# Tuning a minibinder against a fern GDSL esterase/lipase

The target is a GDSL esterase/lipase from Ceratopteris richardii.

Target sequence: MESFRKTLFLFVLCTLPCKINAILQSPSSPFSCKRFTPIYAFGDSITDTGNKVLAFPASATASHPPYGQTYFGRPTGRYCDGRLMLDFLTTALNEDLLPPHLAHPAPDGSENFAFGGATALDAQSLSRIANVTGPASISLDIQISYFNNDTSCANLSDALVYFGMIGGNDYISTFRAQRPASIVEKLIDPVAMAISTALSDIISRGVKHIVVQGQFPIGCVYVLTYVLRSSTTDRNGCIESANLISYEHNRRLKNAVSAIARKHTDVNIVFFDTSAAFFYILENAKLFGFTNLHEPCYTGVLQLYAGRSVNASLGTEACSNPQNYISWDGIHFTEGMYHALMKLFLTDPRFVSPSSNFLSSCTHI

Starting binder: MTAEEERIYYALVLALRRGDVAAARRLLERLAANGDAEELAAFREIVRDIKRGSEGFSPDSKAILDEYERLFEERYRRAR

The predicted pose of the binder on its target:
């Protein structure tokens, strides 16, 4: 009864404000490229522009130096020395950087729901399947719930959704807990289902423009190379069994995006093959200015991420040359790496699916 | 911190930053309903942690934080 009344109340309120809002949104100009407004983002620490820090200012690693020391010159709550892939995308679109959801929205309503440590599965499902606790309980379903609430009366036909990577914390937390690879494998289908459900919900809200970011090759993440250091590695020094997990994750996600594109011909949706772009950068590192492909620039948090057995002589300061490093802190990557990945996304059809990237006509044309 | 507590904490920070005093009070009352000493001490520290980041909060949001910090402190001392 209470739930039914809440649903009816929200529905009635949305119809009245939406009529006024639609009147104020005049037709766009005759330009060949439409601006995307608002922009919404989802994901984990790879995409989070401040939510984790605003919730947990004392304990979040991104609250403190040396985080943010390059571009921003101070901590911003980004798990990086500088800008994230999302920041490079919004800049390329001539838009402001996205504020975190826990701050005020941008004037056009743009906001970022991504939360550091977020999992694709809710905490109960992750515990049931893998017997682990993720780094944060603000899972993807919670982010979608806040998106639905904030946009209940919005016209989303001109919005852009940046669906950042998620599920890495599900897999990495399970490996860190010393669960067998067979248990990590059991997470793949539920994680893919959680992502597909979130994408379907976003589309049902009227969103017409979606970027879906694939997962990193998690076997190349420094912390996992340490935790699984007795396992077979590839020619890049990456853990093969862990990369199989992210490969199977990305295969399912790419297939889901392809199916959405066929079913919803009015939706512009693109999959970014982050893993393929990552390997391309590793194999062409000189072209991108990287001289350190493995070790983190900042080692001060490695006992937190990789465990107490990590060398106790960890540095308190970052390396002097973060632009030459791929790894920032052993879990997250440098601004230089995020810049390289986003440039490949926007300019190289090898790393997008379908091969036409609807954003490339809007970012330097 | 439990998964439920983390979700309440996120919702609480959001309510306080948006000036939704009624929602903030409801969330703090849910936390206050627990009676054991360790939980009360944890909730007091949660409120103190939010206060350290409260520079942009409305006066009403700051006042509720002060009220519940005192409430959790008093209940913690009695539960010991």
């Amino acid at each position: 009864m209470e739930s039914f009344r809440k649903t009816l109340f929200l529905f009635v309120l949305c119809t009245l404000p939406c009529k006024i809002n639609a009147i104020l949104q005049s037709p766009s100009s005759p330009f060949s490229c439409k601006r995307f407004t608002p922009i919404y983002a989802f994901g984990d620490s790879i995409t989070d522009t401040g939510n984790k820090v605003l919730a947990f200012p004392a304990s979040a690693t991104a609250s403190h130096p040396p985080y943010g020391q390059t571009y921003f010159g101070r901590p911003t709550g980004r798990y990086c020395d500088g800008r994230l892939m999302l920041d490079f995308l919004t800049t390329a679109l001539n838009e402001d950087l996205l504020p975190p959801h826990l701050a005020h929205p941008a004037p056009d309503g743009s906001e970022n729901f991504a939360f550091g440590g977020a999992t694709a599965l809710d905490a109960q499902s992750l515990s049931r399947i893998a017997n682990v606790t993720g780094p944060a309980s603000i899972s993807l379903d919670i982010q979608i719930s806040y998106f639905n609430n904030d946009t209940s009366c919005a016209n989303l036909s001109d919005a852009l959704v940046y669906f950042g990577m998620i599920g890495g914390n599900d897999y990495i937390s399970t490996f860190r807990a010393q669960r067998p690879a067979s248990i990590v494998e059991k997470l793949i289908d539920p994680v893919a289902m959680a992502i597909s459900t979130a994408l379907s919900d976003i589309i049902s809200r009227g969103v017409k423009h979606i970027v879906v970011q694939g997962q990193f090759p998690i076997g190349c993440v420094y912390v996992l190379t340490y935790v699984l250091r007795s396992s077979t590695t590839d020619r890049n020094g990456c853990i093969e069994s862990a990369n199989l997990i992210s490969y199977e994750h990305n295969r399912r996600l790419k297939n889901a995006v392809s199916a959405i594109a066929r079913k919803h011909t009015d939706v512009n949706i693109v999959f970014f093959d982050t893993s393929a772009a990552f390997f391309y950068i590793l194999e062409n590192a000189k072209l991108f200015g990287f001289t350190n492909l493995h070790e983190p620039c900042y080692t001060g948090v490695l006992q937190l991420y990789a465990g107490r057995s990590v060398n106790a002589s960890l540095g308190t300061e970052a390396c002097s040359n973060p632009q030459n490093y791929i790894s920032w802190d052993g879990i997250h990557f440098t601004e230089g790496m995020y810049h390289a990945l986003m440039k490949l996304f926007l300019t190289d059809p090898r790393f997008v699916s379908p091969s036409s990237n609807f954003l490339s006509s809007c970012t330097h044309i | 911190m439990t998964a439920e507590e983390e979700r309440i904490y996120y919702a609480l920070v959001l309510a306080l930053r948006r000036g939704d005093v009624a929602a903030a009070r409801r969330l703090l009352e849910r936390l206050a309903a627990n009676g054991d000493a360790e939980e009360l001490a944890a909730f007091r520290e949660i409120v103190r942690d939010i206060k350290r980041g409260s520079e942009g909060f409305s006066p009403d949001s700051k006042a509720i934080l002060d009220e519940y910090e005192r409430l959790f402190e008093e209940r913690y001392r009695r539960a010991r």

No experiments stand behind these structures or outcomes; all are computed predictions.

## Step 1: R18N+D49S

The binder's R18 hydrogen-bonds to the target backbone at H101 and A103, rests against P105 and forms a salt bridge with E111. Binder D49, in helix 3, only grazes the target's A55, F56 and A58.

R18N+D49S is predicted to be detrimental to binding. S49 meets the target's P57, but N18 holds no steady contact and the binder shifts. Asparagine probably lacks the reach, though either mutation could contribute.

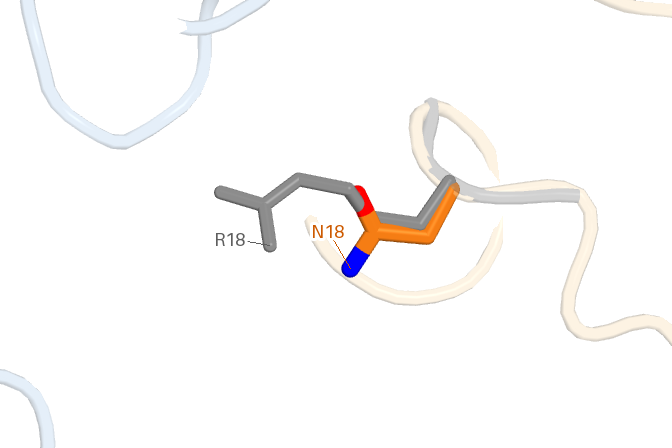
R18N, with the old binder laid onto the new pose and no target residue near enough to draw; close-ups show old side chains gray, new ones orange and target residues blue. Each close-up shows one of several predicted models, with close polar atoms joined by dashes; the text follows the consensus of the predictions, so the two can differ.

## Step 2: Y10F

Binder Y10, in helix 1, nestles among the target's H101, L102, F115, I138 and Y146 and hydrogen-bonds to H101.

Against the starting design, the prediction comes out far worse. Phenylalanine keeps the same neighbors but loses the hydrogen bond, suggesting that the tyrosine hydroxyl matters greatly.

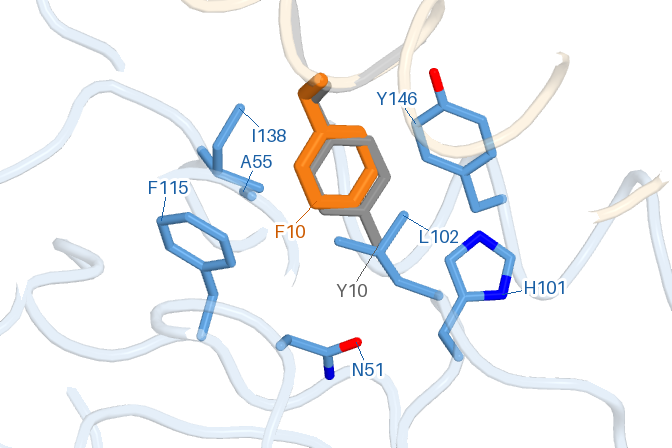
Y10F among target N51, A55, H101, L102, F115, I138 and Y146.

## Step 3: Y9R

The binder's Y9 lies against the target's A55 and F56 and hydrogen-bonds to the A55 backbone.

With Y9R in place, predicted binding rises, and the mutation is carried forward. Arginine keeps the hydrogen bond and the F56 contact, so a ring seems unnecessary here. Binder D49 also gains a hydrogen bond to the target's A58 backbone, which may explain the improvement.

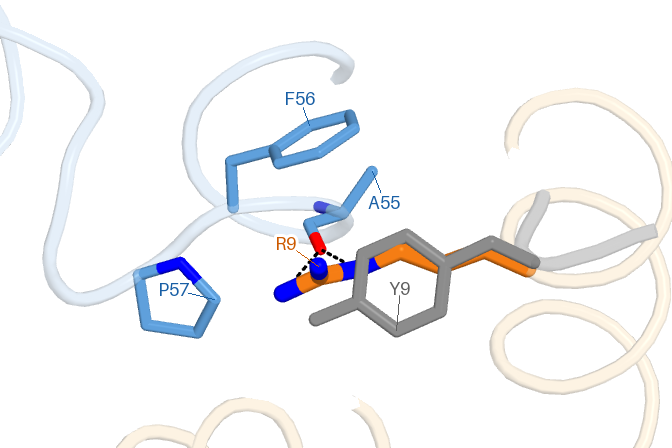
Y9R beside target A55, F56 and P57.

## Step 4: Y10E+L14P

Binder Y10 occupies the pocket around the target's H101. One turn along, binder L14 presses against the target's H101, L102 and Y146.

The Y10E+L14P variant is predicted to bind far worse, and no reliable bound structure emerges. Glutamate brings charge to a largely nonpolar site, and proline tends to break helices; either could be responsible.

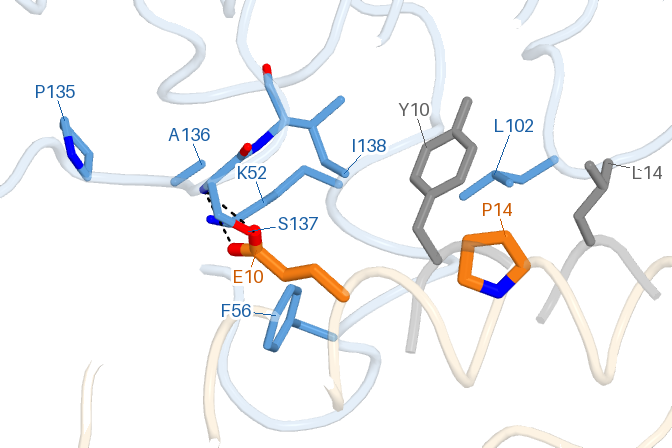
Y10E+L14P with target K52, F56, L102, P135, A136, S137 and I138.

## Step 5: L14V+R17Q

Binder L14 and R17 both touch the target's L102, with L14 also reaching H101 and Y146.

In the predictions, the binder bearing L14V+R17Q falls far short of the best design so far. Q17 moves to the target's A103 and H104, while V14 loses H101. Valine is shorter than leucine and less comfortable in helices, a plausible cause that this pair cannot isolate.

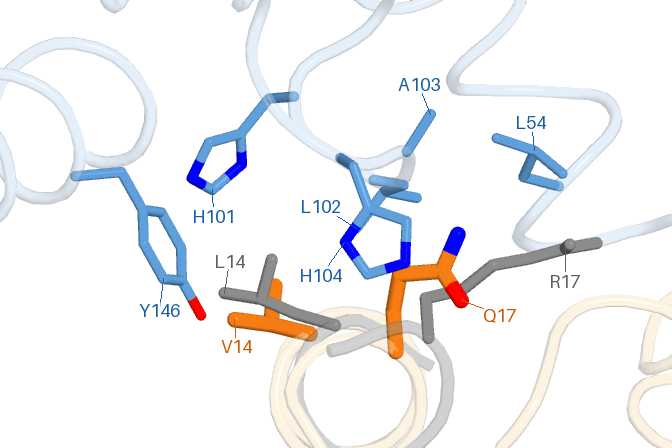
L14V+R17Q near target L54, H101, L102, A103, H104 and Y146.

## Step 6: E4A

The binder's E4, early in helix 1, has no lasting contact with the target.

The variant and the best design so far are predicted to bind about equally, so E4 stays. Alanine makes no steady contact either, which likely explains the indifference.

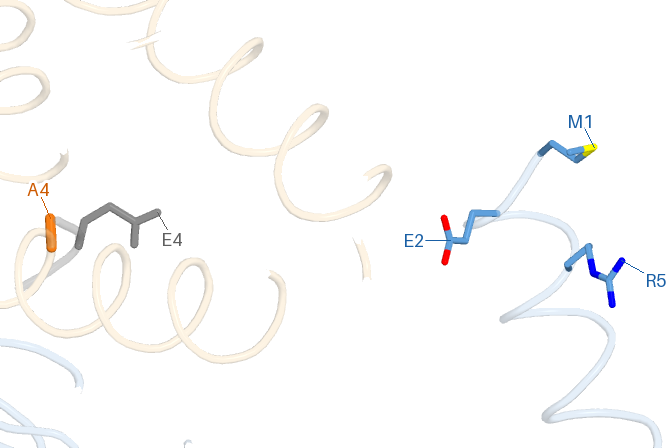
E4A near target M1, E2 and R5.

## Step 7: Y10W+R30D

Binder Y10 supplies a ring and a hydrogen bond to the target's H101, while binder R30, in helix 2, has no steady partner on the target.

Y10W+R30D is predicted to be severely detrimental. W10 keeps the pocket contacts and adds the target's N51, and D30 hydrogen-bonds to the target's T7. The bond to H101 is gone, however, as with Y10F. That loss is the likeliest cause, though R30D may share the blame.

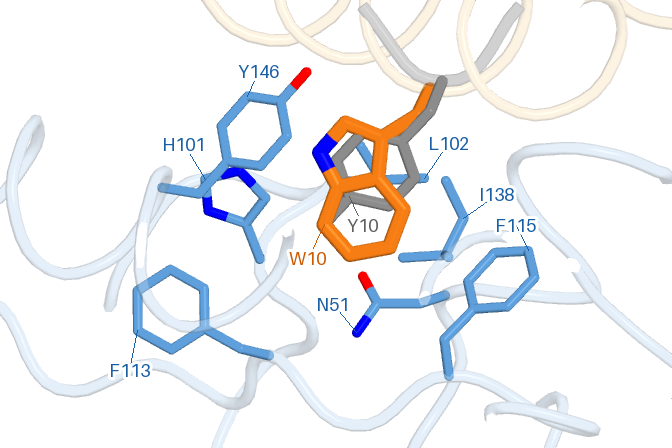
Y10W among target N51, H101, L102, F113, F115, I138 and Y146.

## Step 8: R9Q+A42I

Binder R9 hydrogen-bonds to the target's A55 backbone and leans on F56. Binder A42, in helix 3, makes no steady target contact.

The prediction comes out better than the best design so far, and both mutations are kept. Q9 preserves arginine's contacts, and I42 stays off the target. Binder V13 now touches the target's A55, and binder D49 touches F56. A snugger fit there may help, but neither mutation can claim the credit alone.

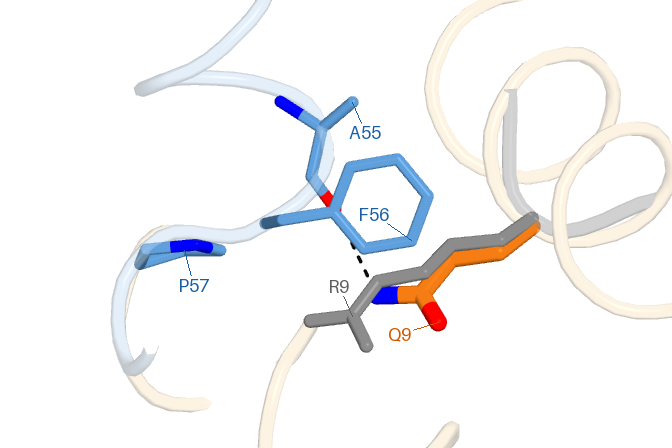
R9Q beside target A55, F56 and P57.

## Step 9: Q9W+R18L

Binder Q9 hydrogen-bonds to the target's A55 backbone and touches F56. Binder R18 now bonds to the target's H101 backbone and rests on P105.

With Q9W+R18L in place, predicted binding falls sharply. W9 retains only F56, L18 has no steady contact, and the binder shifts, losing D49's hold on the target's F56 and A58. Both mutated positions give up hydrogen bonds to the target backbone, which probably loosens the fit.

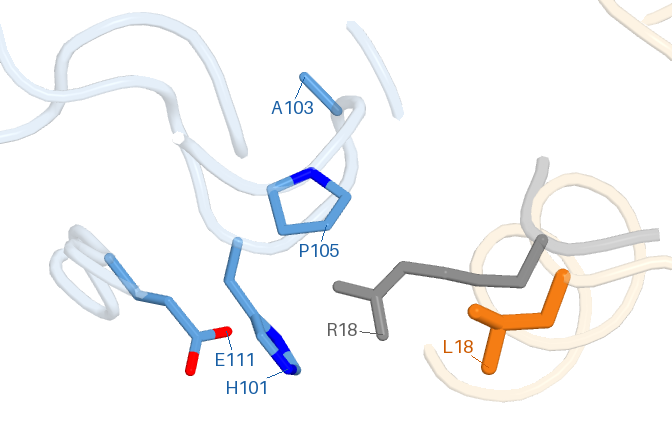
R18L near target H101, A103, P105 and E111.

## Step 10: R17A+G53V

Binder R17 now only brushes the target's L54, L102 and H104, and binder G53, in helix 3, grazes P57.

The R17A+G53V variant is predicted to bind about as well and is set aside. The A17 backbone hydrogen-bonds to the target's H104, and V53 meets L54 and P57, while binder V13 loses A55. Gains and losses may cancel, and arginine looks dispensable at 17.

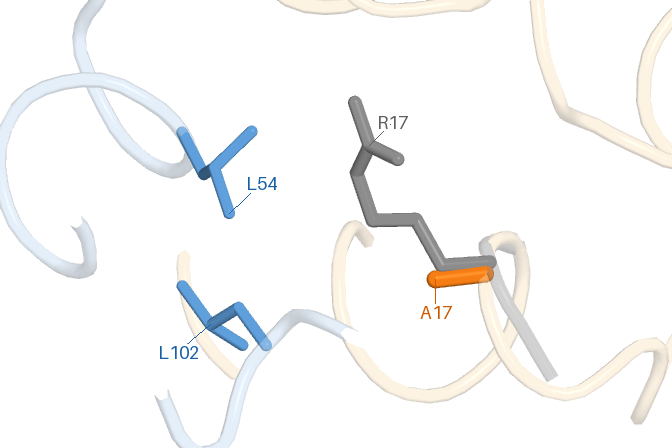
R17A near target L54 and L102.

## Step 11: A3P

Binder A3, at the start of helix 1, lightly touches the target's A123 and S137.

The binder bearing A3P is predicted to perform like the best design so far, so A3 remains. Proline sits more closely against both residues, to no evident benefit. A helix's first turn generally tolerates proline, which may be why it costs nothing.

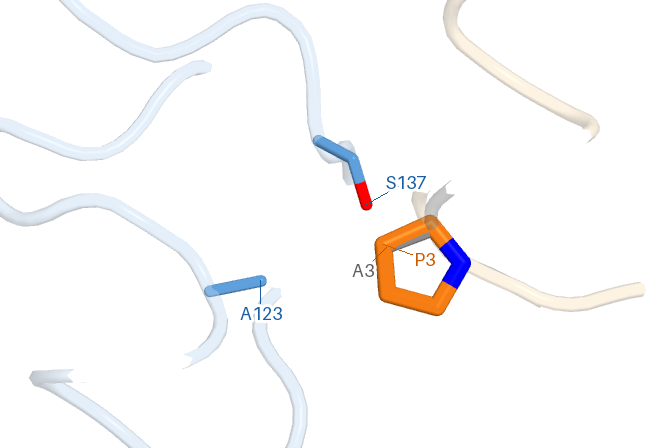
A3P beside target A123 and S137.

## Step 12: N34D

The binder's N34 sits in a loop, without a steady target contact.

Variant and best design so far are expected to bind much the same, and N34D is dropped. Aspartate finds no partner on the target either, so its charge probably goes unnoticed.

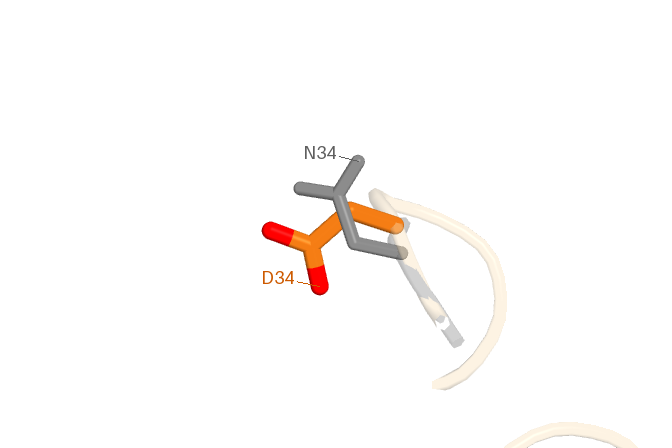
N34D, with no target residue close enough to draw.

## Step 13: E6D+D49E

Binder E6 touches the target's F56, A136 and S137, hydrogen-bonding to the side chain and backbone of S137. Binder D49 touches the target's F56 and A58 and bonds to the A58 backbone.

E6D+D49E is predicted to weaken binding. The hydrogen bonds survive, but the shorter D6 loses A136, while the longer E49 adds P57. Side-chain length may matter at either site; the contacts offer no clear explanation.

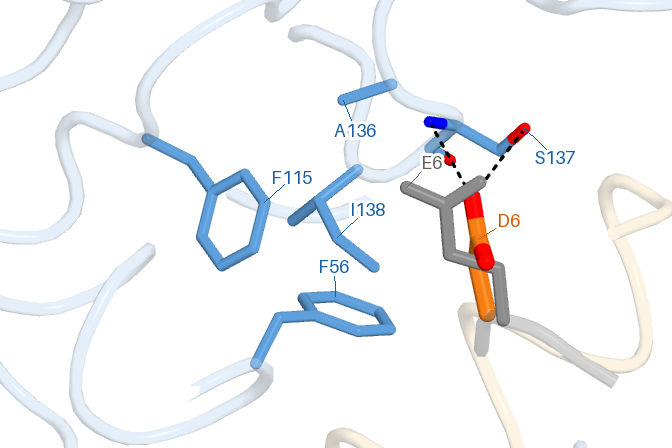
E6D near target F56, F115, A136, S137 and I138.

## Step 14: Y10R

Binder Y10 still lies between the target's H101, L102, F115, I138 and Y146, bonded to H101.

The prediction is far worse than for the best design so far, with no dependable binding arrangement. Arginine can donate hydrogen bonds, but a flexible, charged side chain presumably suits this largely nonpolar pocket poorly.

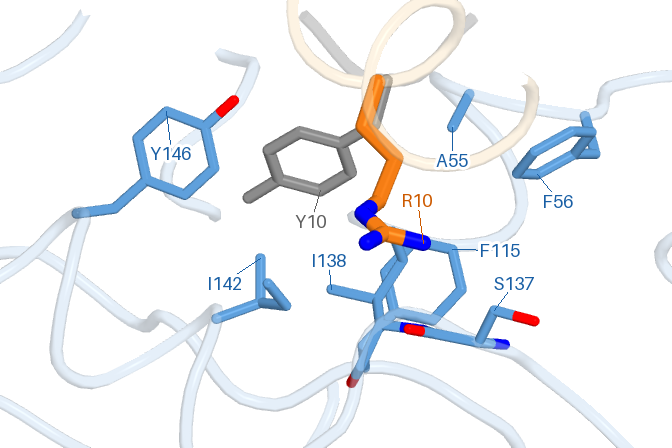
Y10R laid onto the earlier design's pose, with target A55, F56, F115, S137, I138, I142 and Y146.

## Step 15: I64L

Binder I64, in helix 4, has no consistent contact with the target.

With I64L in place, predicted binding stays level, and the mutation is not kept. L64 also stays off the target. Binder R17 gains a hydrogen bond to the target's L102 backbone, apparently to little effect.

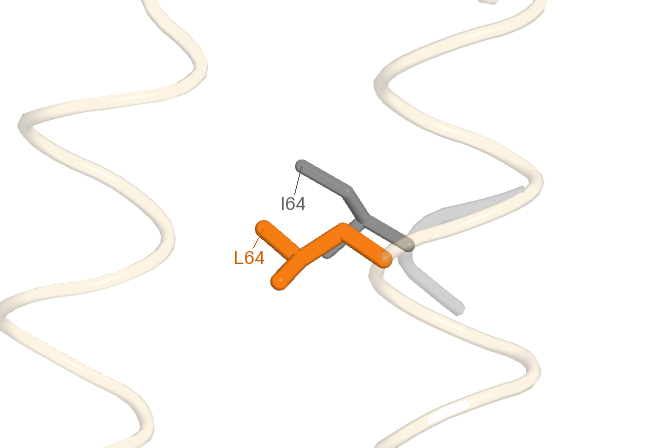
I64L, with no target residue close enough to draw.

## The best design

The overall best comes from step 8 and differs from the start by Y9Q+A42I. It is predicted to bind far better than the starting binder, with a confidently modelled interface.

Final binder: MTAEEERIQYALVLALRRGDVAAARRLLERLAANGDAEELAIFREIVRDIKRGSEGFSPDSKAILDEYERLFEERYRRAR

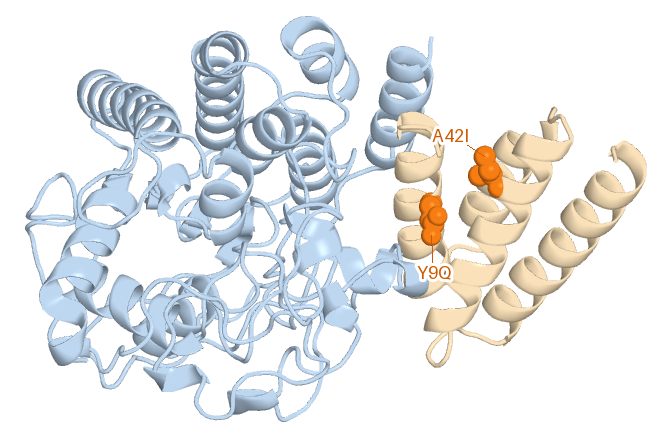
The final complex, with the target pale blue, the binder pale orange and side chains that differ from the start as orange spheres.

## What this target wants

The predictions favor an interface carried by the binder's helix 1, above all by tyrosine at 10, whose ring fills a pocket while its hydroxyl bonds to the target's H101. Every variant replacing it fares far worse. Leucine at 14 and valine at 13 add nonpolar contact around the target's L102.

Around that core, they favor polar side chains that reach the target backbone: glutamine at binder position 9 for A55, arginine at 18 for H101, glutamate at 6 for S137 and, from helix 3, aspartate at 49 for A58.

They argue against shortening binder residues 6, 14 or 18, or placing tryptophan at 9 or proline at 14, although these lessons come from paired mutations. The substitutions tried at 3, 4, 34 and 64 change little, and extra contacts alone are no promise of better predicted binding.